Q: The target is UPF0125 protein PCNPT3_07540, from Alteromonadales.

Target sequence: MSEMIDIEVVYGLPHKQVLLSVSVPEGSSIEQSLHLSGITQHFPQIIISEAKVGIFSRIEKLDYTLKAGDRIEIYRPLTADPKEMRKLRAAKMAQKNK

Starting nanobody: EVQLVESGGGLVQPGGSLTLSCAASGFTFSIDSGAWYRQAPGKKRELVAGITGRGATRYADSVKGRFTISRDNAKNSVYLQMNSLRAEDTAVYYCAANVYDSTTWEMLSYWGQGTLVTVSS

In silico complex, binder last:
Amino acid sequence: MSEMIDIEVVYGLPHKQVLLSVSVPEGSSIEQSLHLSGITQHFPQIIISEAKVGIFSRIEKLDYTLKAGDRIEIYRPLTADPKEMRKLRAAKMAQKNK
Amino acid sequence: EVQLVESGGGLVQPGGSLTLSCAASGFTFSIDSGAWYRQAPGKKRELVAGITGRGATRYADSVKGRFTISRDNAKNSVYLQMNSLRAEDTAVYYCAANVYDSTTWEMLSYWGQGTLVTVSS
Repeated sequence: MSEMIDIEVVYGLPHKQVLLSVSVPEGSSIEQSLHLSGITQHFPQIIISEAKVGIFSRIEKLDYTLKAGDRIEIYRPLTADPKEMRKLRAAKMAQKNK
Repeated sequence: EVQLVESGGGLVQPGGSLTLSCAASGFTFSIDSGAWYRQAPGKKRELVAGITGRGATRYADSVKGRFTISRDNAKNSVYLQMNSLRAEDTAVYYCAANVYDSTTWEMLSYWGQGTLVTVSS
């Protein structure tokens, strides 16, 4: 019987932040937990194997073993993509104007 | 610009207590999550305690039961209450925080400059 731990995954834009609460087996790595979380379904542009990640503001390796209550933080995963920046600006403008 | 400023460090005897404070400043930022790290001479920086925006906490095994992390969102601050201090707690303590930067629309990590805690008889 595997013991489960609860962790969080966060990634987002000022207007759209996705915070996922995930139960993963004790001993899971950041990489395994990102796959289990479904974060790439919310942000398909995230390539987990190349993601810049951390725990409480500290950059960590994808093989870091999680502890209960850890929060996986996905930092700026891509260089400035003109398409993504245009989407972000459009979302910000819509929010401001309403 | 975001600045994290630690305070509360100093010299204390074993068994004593200190409260570390970390305040964030900036017109466009708020703390999403906060943490305290420490670095003793010749050692790598280690996580002491973390607190999420929803209030969940995590502690290093070496400090559980002695240290308490807390936050005050109205003051944009994170605190570390340190009780039952030991000589091995001597280190420079660093505040770290994730904030939203409304200029870049990203979550960014910031670090303070550190405050020294010395536990010595």

A: Every structure and outcome here is predicted by a model, and none is measured.

Q: Numbering sequentially along each chain, what does Y100D in the binder's CDR3 do?

A: It scores below the starting design. Y100 rests against target P14, and with aspartate the model cannot place the binder reliably. A small, charged group is probably a poor substitute for a ring beside proline. The start remains the working design.

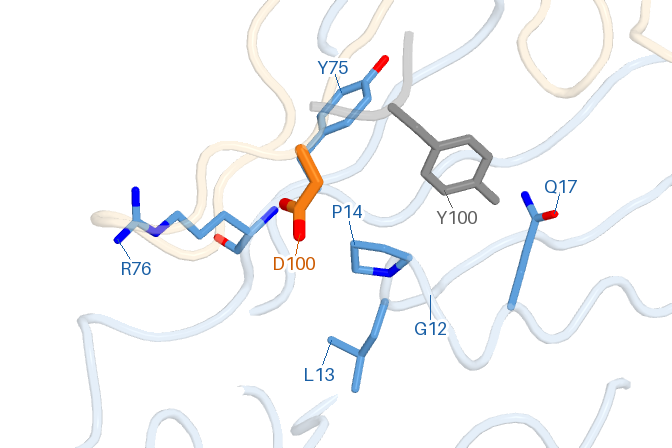
Y100D with target G12, L13, P14 and Q17, showing the old side chain in gray, the new one in orange and target residues in blue. These views use one predicted model apiece and draw its polar contacts as dashes; the description keeps to bonds found in a majority of the models.

Q: What about A97Q, also in CDR3?

A: The variant scores about the same and is not kept. Either side chain only grazes target S57. Elsewhere, binder R45 comes near the like-charged target R58, and binder W105 leaves target L88.

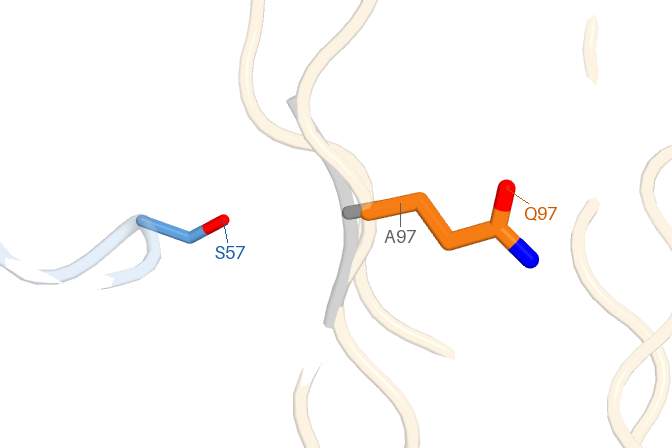
A97Q beside target S57.

Q: How does R58H in CDR2 fare together with Y100L, E106D and S109I in CDR3?

A: It scores below the working design. Before the change, binder R58 lies against target F56 and K67 and forms a salt bridge with D70. Binder E106 pairs with target R76, while Y100 and S109 touch target P14 and S57, respectively. The variant has no dependable pose, and no single mutation can be blamed.

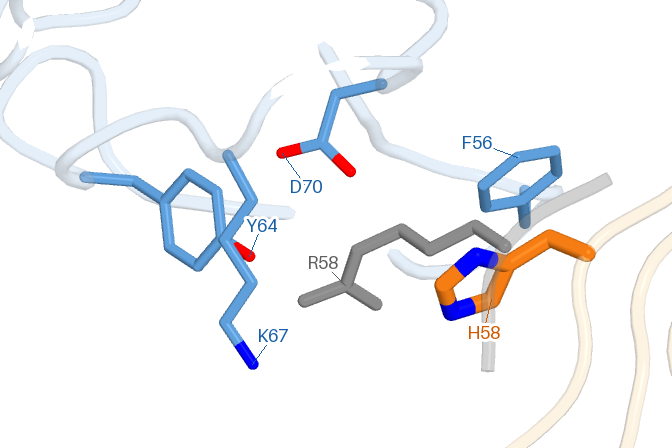
R58H with target F56, Y64, K67 and D70.

Q: And I51S and R58N in CDR2, with A97Y and E106D in CDR3?

A: This set is predicted to bind more weakly. Binder I51 and A97 only brush the target, whereas R58 and E106 supply salt bridges. Removing the arginine's charge and shortening the glutamate could upset those pairings, but the new placement is uncertain and the effects cannot be separated.

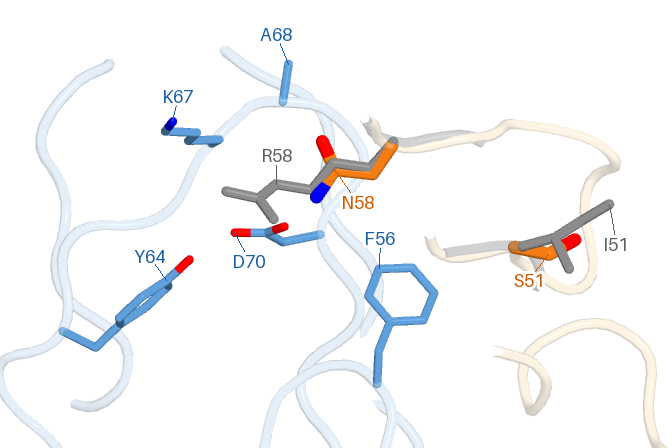
R58N and I51S with target F56, Y64, K67, A68 and D70.

Q: What does R58W do alone?

A: It also scores below the working design, and no trustworthy pose emerges. Tryptophan could in principle cover target F56, but it cannot form a salt bridge with target D70. That suggests binder R58 is useful for its charge, despite the positive target K67 nearby.

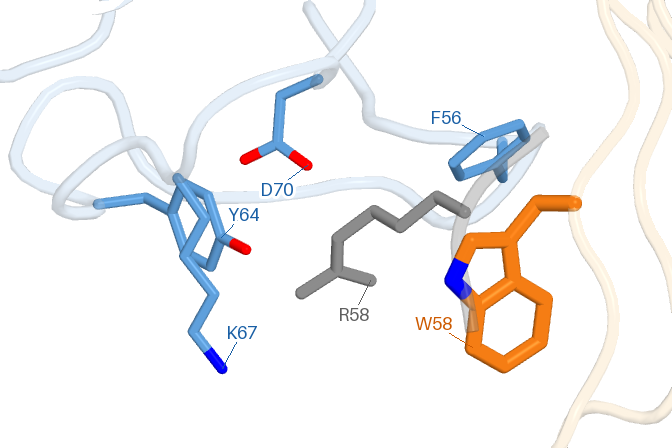
R58W with target F56, Y64, K67 and D70.

Q: What happens with W105G in CDR3?

A: The variant is predicted to bind far more tightly and becomes the working design. Tryptophan lies against target P14 and L88, while glycine just skims G12, L13 and P14. The gains come elsewhere: binder Y100 hydrogen-bonds to the backbone of target L13, binder S33 meets target R71, and binder N98 packs against target E73. Removing the bulky ring probably lets CDR3 settle into a better fit.

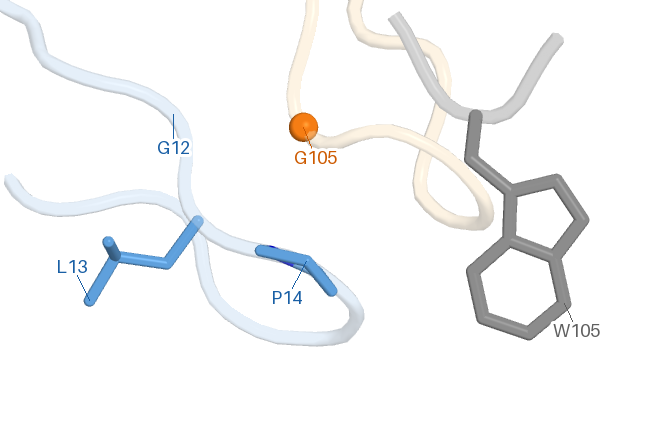
W105G beside target G12, L13 and P14.

Q: With G105 in place, how does Y100L do?

A: It scores below the working design. Y100 now sits against target G12, K16 and Q17 and hydrogen-bonds to the backbone of L13, H15 and K16. Leucine, shorter and without a hydroxyl, only grazes that patch, and the backbone bond from binder S102 to target H15 disappears. New hydrogen bonds from binder N98 to target E73 and Y75 apparently do not compensate.

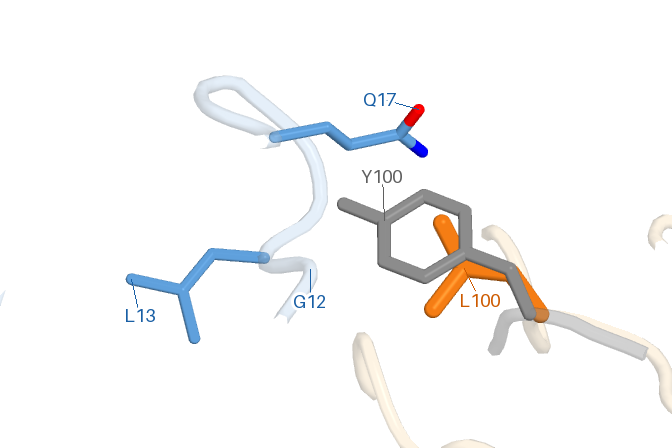
Y100L with target G12, L13 and Q17.

Q: What about S33Y in CDR1?

A: Predicted binding is far weaker. Binder S33 fits against target R71, and with tyrosine the model finds no convincing arrangement. The likely reason is too little room for an aromatic ring.

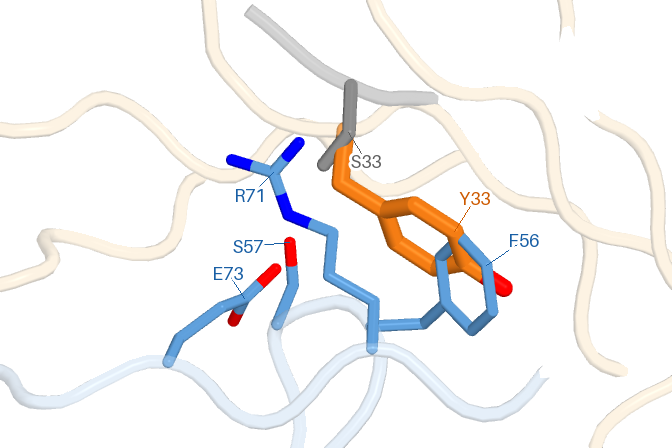
S33Y with target F56, S57, R71 and E73.

Q: And A35E, in the same loop?

A: That scores far below the working design. The alanine's methyl group rests on target F56, while the glutamate variant has no reliable placement. Burying a longer, charged side chain against a phenyl ring is probably costly.

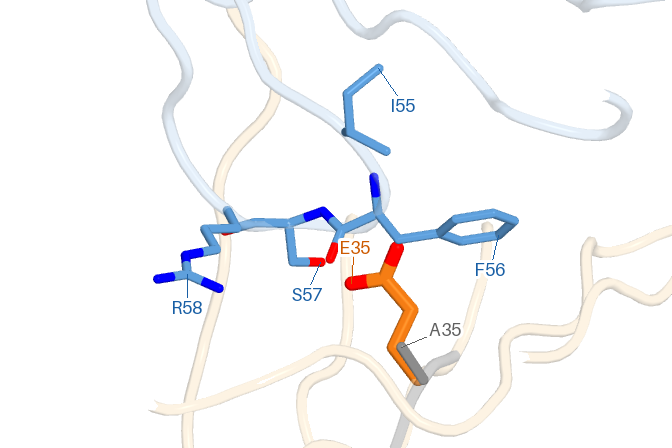
A35E with target I55, F56, S57 and R58.

Q: How does A35G compare?

A: It too is predicted to bind far more weakly than the working design. Glycine loses the contact with target F56 and makes no lasting one in its place. Taken with A35E, this suggests the position needs a small nonpolar side chain, though glycine may also loosen the backbone.

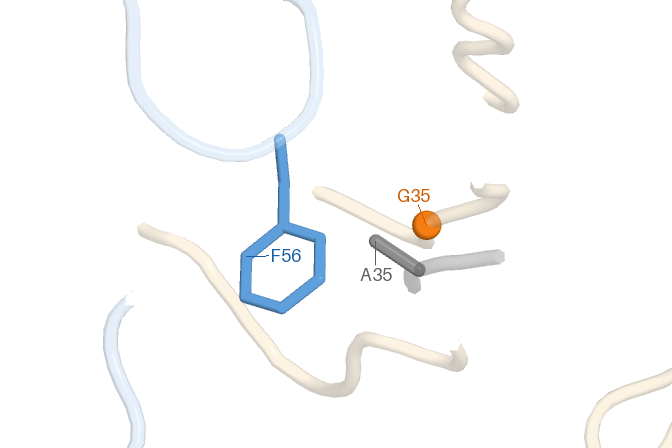
A35G beside target F56.

Q: Back in CDR3, what does Y100K do?

A: The variant scores below the working design. Lysine keeps a hydrogen bond to the backbone of target L13, but loses those to H15 and K16, along with the ring's packing. Binder S102 also lets go of target H15, although binder S109 gains a bond to target Y75. A flexible donor seems unable to replace a hydroxyl held on a flat ring.

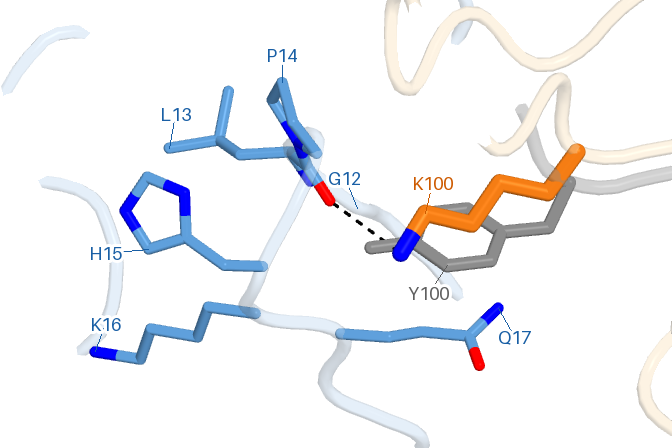
Y100K with the target stretch from G12 to Q17.

Q: What about G105A?

A: It is predicted to bind more weakly, so glycine stays. Alanine packs against target L13 and P14, but binder Y100 loses its bonds to the backbone of target H15 and K16, and binder S102 loses its bond to H15. As with tryptophan, direct contact here seems to come at the expense of neighboring hydrogen bonds.

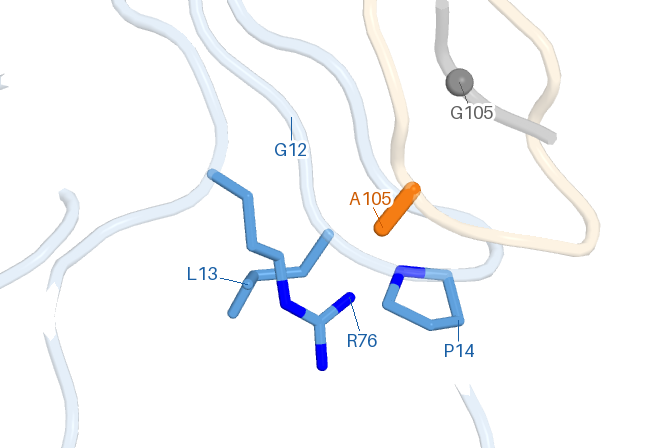
G105A with target G12, L13, P14 and R76.

Q: How does D32W in CDR1 fare?

A: It scores far below the working design. Aspartate only brushes target Q17, whereas tryptophan lies against V10 and Q17, and its backbone hydrogen-bonds to target R71. Binder S109 loses its bond to the backbone of target S57. These contacts do not readily explain so large a drop.

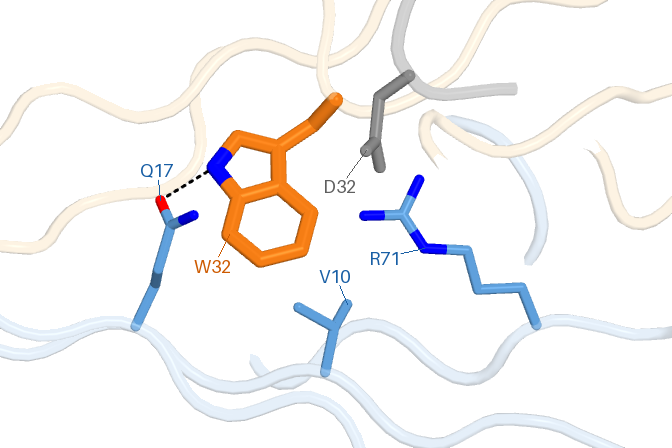
D32W with target V10, Q17 and R71.

Q: And G53D in CDR2?

A: This variant scores above the working design and replaces it. Glycine has no consistent target contact, while aspartate forms a salt bridge with target R71, which plausibly drives the gain. Binder D32 and D101 also pick up contacts with target V10 and K92, respectively. In exchange, D32 nears the like-charged target E73, binder S33 leaves target R71, and binder R58 leaves target G69.

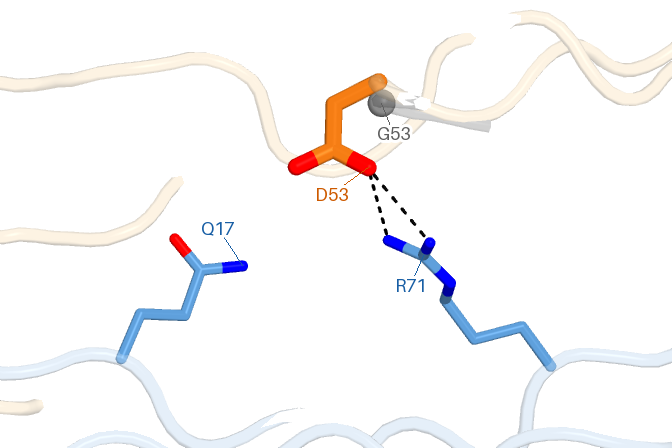
G53D with target Q17 and R71.

Q: What does N98S in CDR3 do?

A: Predicted binding is weaker, so the variant is set aside. Asparagine packs against target E73 and bonds through its backbone to target S57. Serine keeps that bond and adds hydrogen bonds to S57 and E73, while binder R58 gains one to target Y64. However, binder S102 loses its bond to target H15, and binder M107 comes away from target Q17. Those losses along the loop may outweigh the local gains in this design.

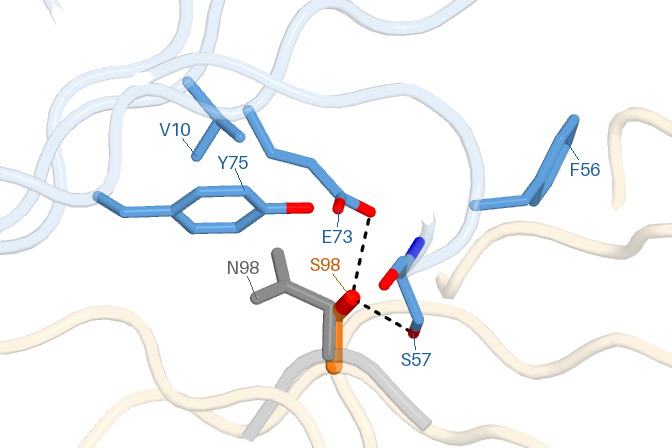
N98S with target V10, F56, S57, E73 and Y75.

Q: What about T52R and D53S in CDR2, with Y100L and T103D in CDR3?

A: Together they score below the working design, and the binder shifts on the target. R52 keeps threonine's contacts with target F56 and R71 and adds a salt bridge to E8, but S53 gives up the bridge to R71. L100 touches target Q17 without tyrosine's bonds to the target backbone, and D103 loses threonine's contact with target K92. Binder D32 also parts from target V10 and Q17. Y100L scores lower alone in an earlier design, so it may contribute here.

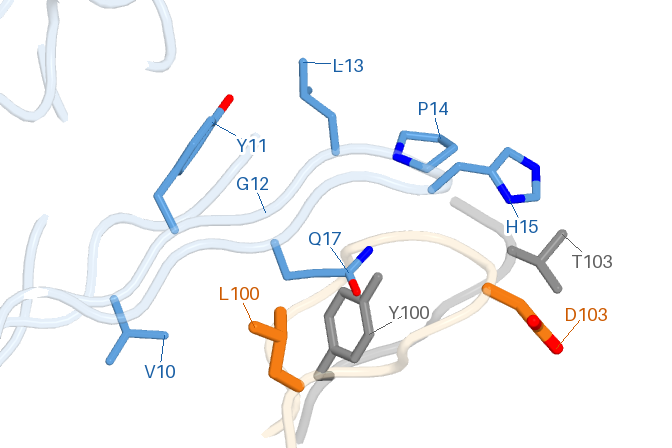
Y100L and T103D with target V10, G12, L13, P14, H15 and Q17.

Q: How about G34F in CDR1 and A56T in CDR2, with N98S and M107I in CDR3?

A: The combination is predicted to bind more tightly and becomes the working design. F34, like glycine, only grazes target F56. T56 reaches target G69, where alanine has no stable contact. S98 again hydrogen-bonds to target S57 and E73, and I107 keeps target V10 and Y75 while trading Q17 for E73. Binder R58 gains contacts with target Y64 and G69, and binder W111 meets target R58. Binder D32 loses target V10 and a salt bridge to R71, but escapes the like charge of E73. Since N98S alone scores lower, its companions presumably offset it or change its surroundings, though none can be credited individually.

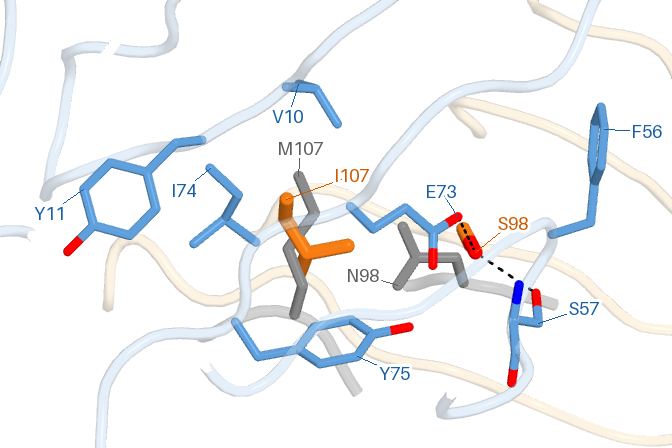
M107I and N98S with target V10, F56, S57, E73 and Y75.

Q: What happens with D32P in CDR1, plus S98R, Y100V and T104L in CDR3?

A: The variant scores far below the working design and cannot be placed with confidence. It removes side chains that hydrogen-bond to the target: D32 to Q17, S98 to S57 and E73, and Y100 to the backbone around H15. T104 only skims target P14 and R76. Losing those bonds is a plausible cause, but each mutation's share is unknown.

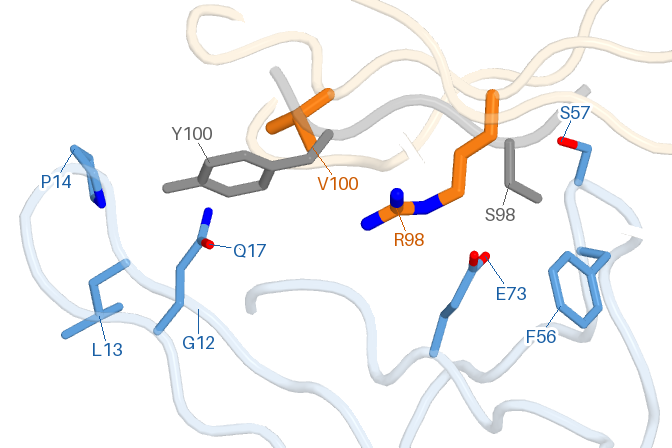
S98R and Y100V with target G12, L13, Q17, F56, S57 and E73.

Q: And A97Y on its own?

A: It is predicted to bind more weakly. The backbone of binder A97 now hydrogen-bonds to target S57, which tyrosine merely brushes. Binder D32, Y100 and S109 lose bonds to target Q17, H15 and S57, respectively. Binder I31 gains contacts with target V10 and Q17, and the D32 backbone bonds to target R71, so the large ring may be rearranging the loops around it.

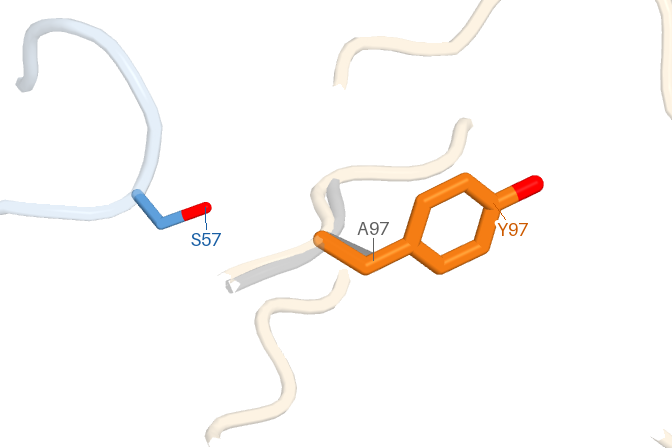
A97Y beside target S57.

Q: Which design comes out best overall?

A: The one carrying G34F, G53D, A56T, N98S, W105G and M107I. It scores far above the start, and its interface is predicted with confidence.

Final sequence: EVQLVESGGGLVQPGGSLTLSCAASGFTFSIDSFAWYRQAPGKKRELVAGITDRGTTRYADSVKGRFTISRDNAKNSVYLQMNSLRAEDTAVYYCAASVYDSTTGEILSYWGQGTLVTVSS

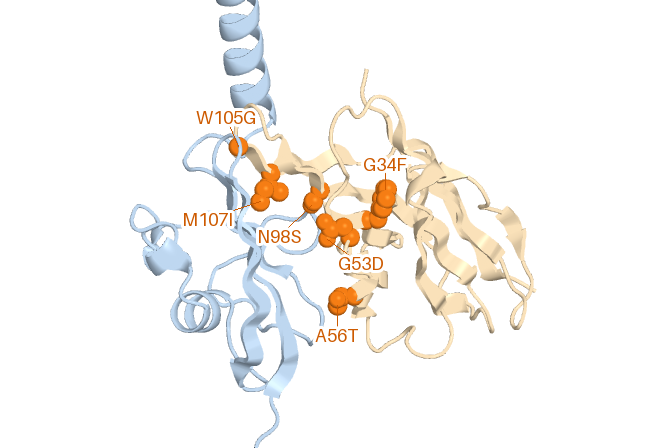
The whole final complex, with the target in pale blue, the binder in pale orange and the side chains that differ from the start as orange spheres.

Q: What does this target want from a binder?

A: The predictions favor a close fit around target F56, provided by binder S33, A35, L47, T52 and R58, with a small residue at 33 and alanine at 35. Next to it, binder A97, S98 and S109 hydrogen-bond to target S57, while framework Y37, R45 and W111 hold target R58.

In CDR3, they favor tyrosine at 100, bonding to the backbone of target L13, H15 and K16, and glycine at 105, which appears to make room for those bonds. Nonpolar I107 covers target V10 and Y75, though its benefit is not isolated.

They also favor complementary charges: binder D53 with target R71, binder R54 with target E8, binder R58 with target D70, and binder D61 with target K67.

On the binder, the predictions argue against tryptophan at 32, 58 or 105, tyrosine at 33 or 97, glutamate or glycine at 35, and the tested replacements for Y100. Extra contact at one position can come with weaker predicted binding, particularly when hydrogen bonds elsewhere in CDR3 are lost.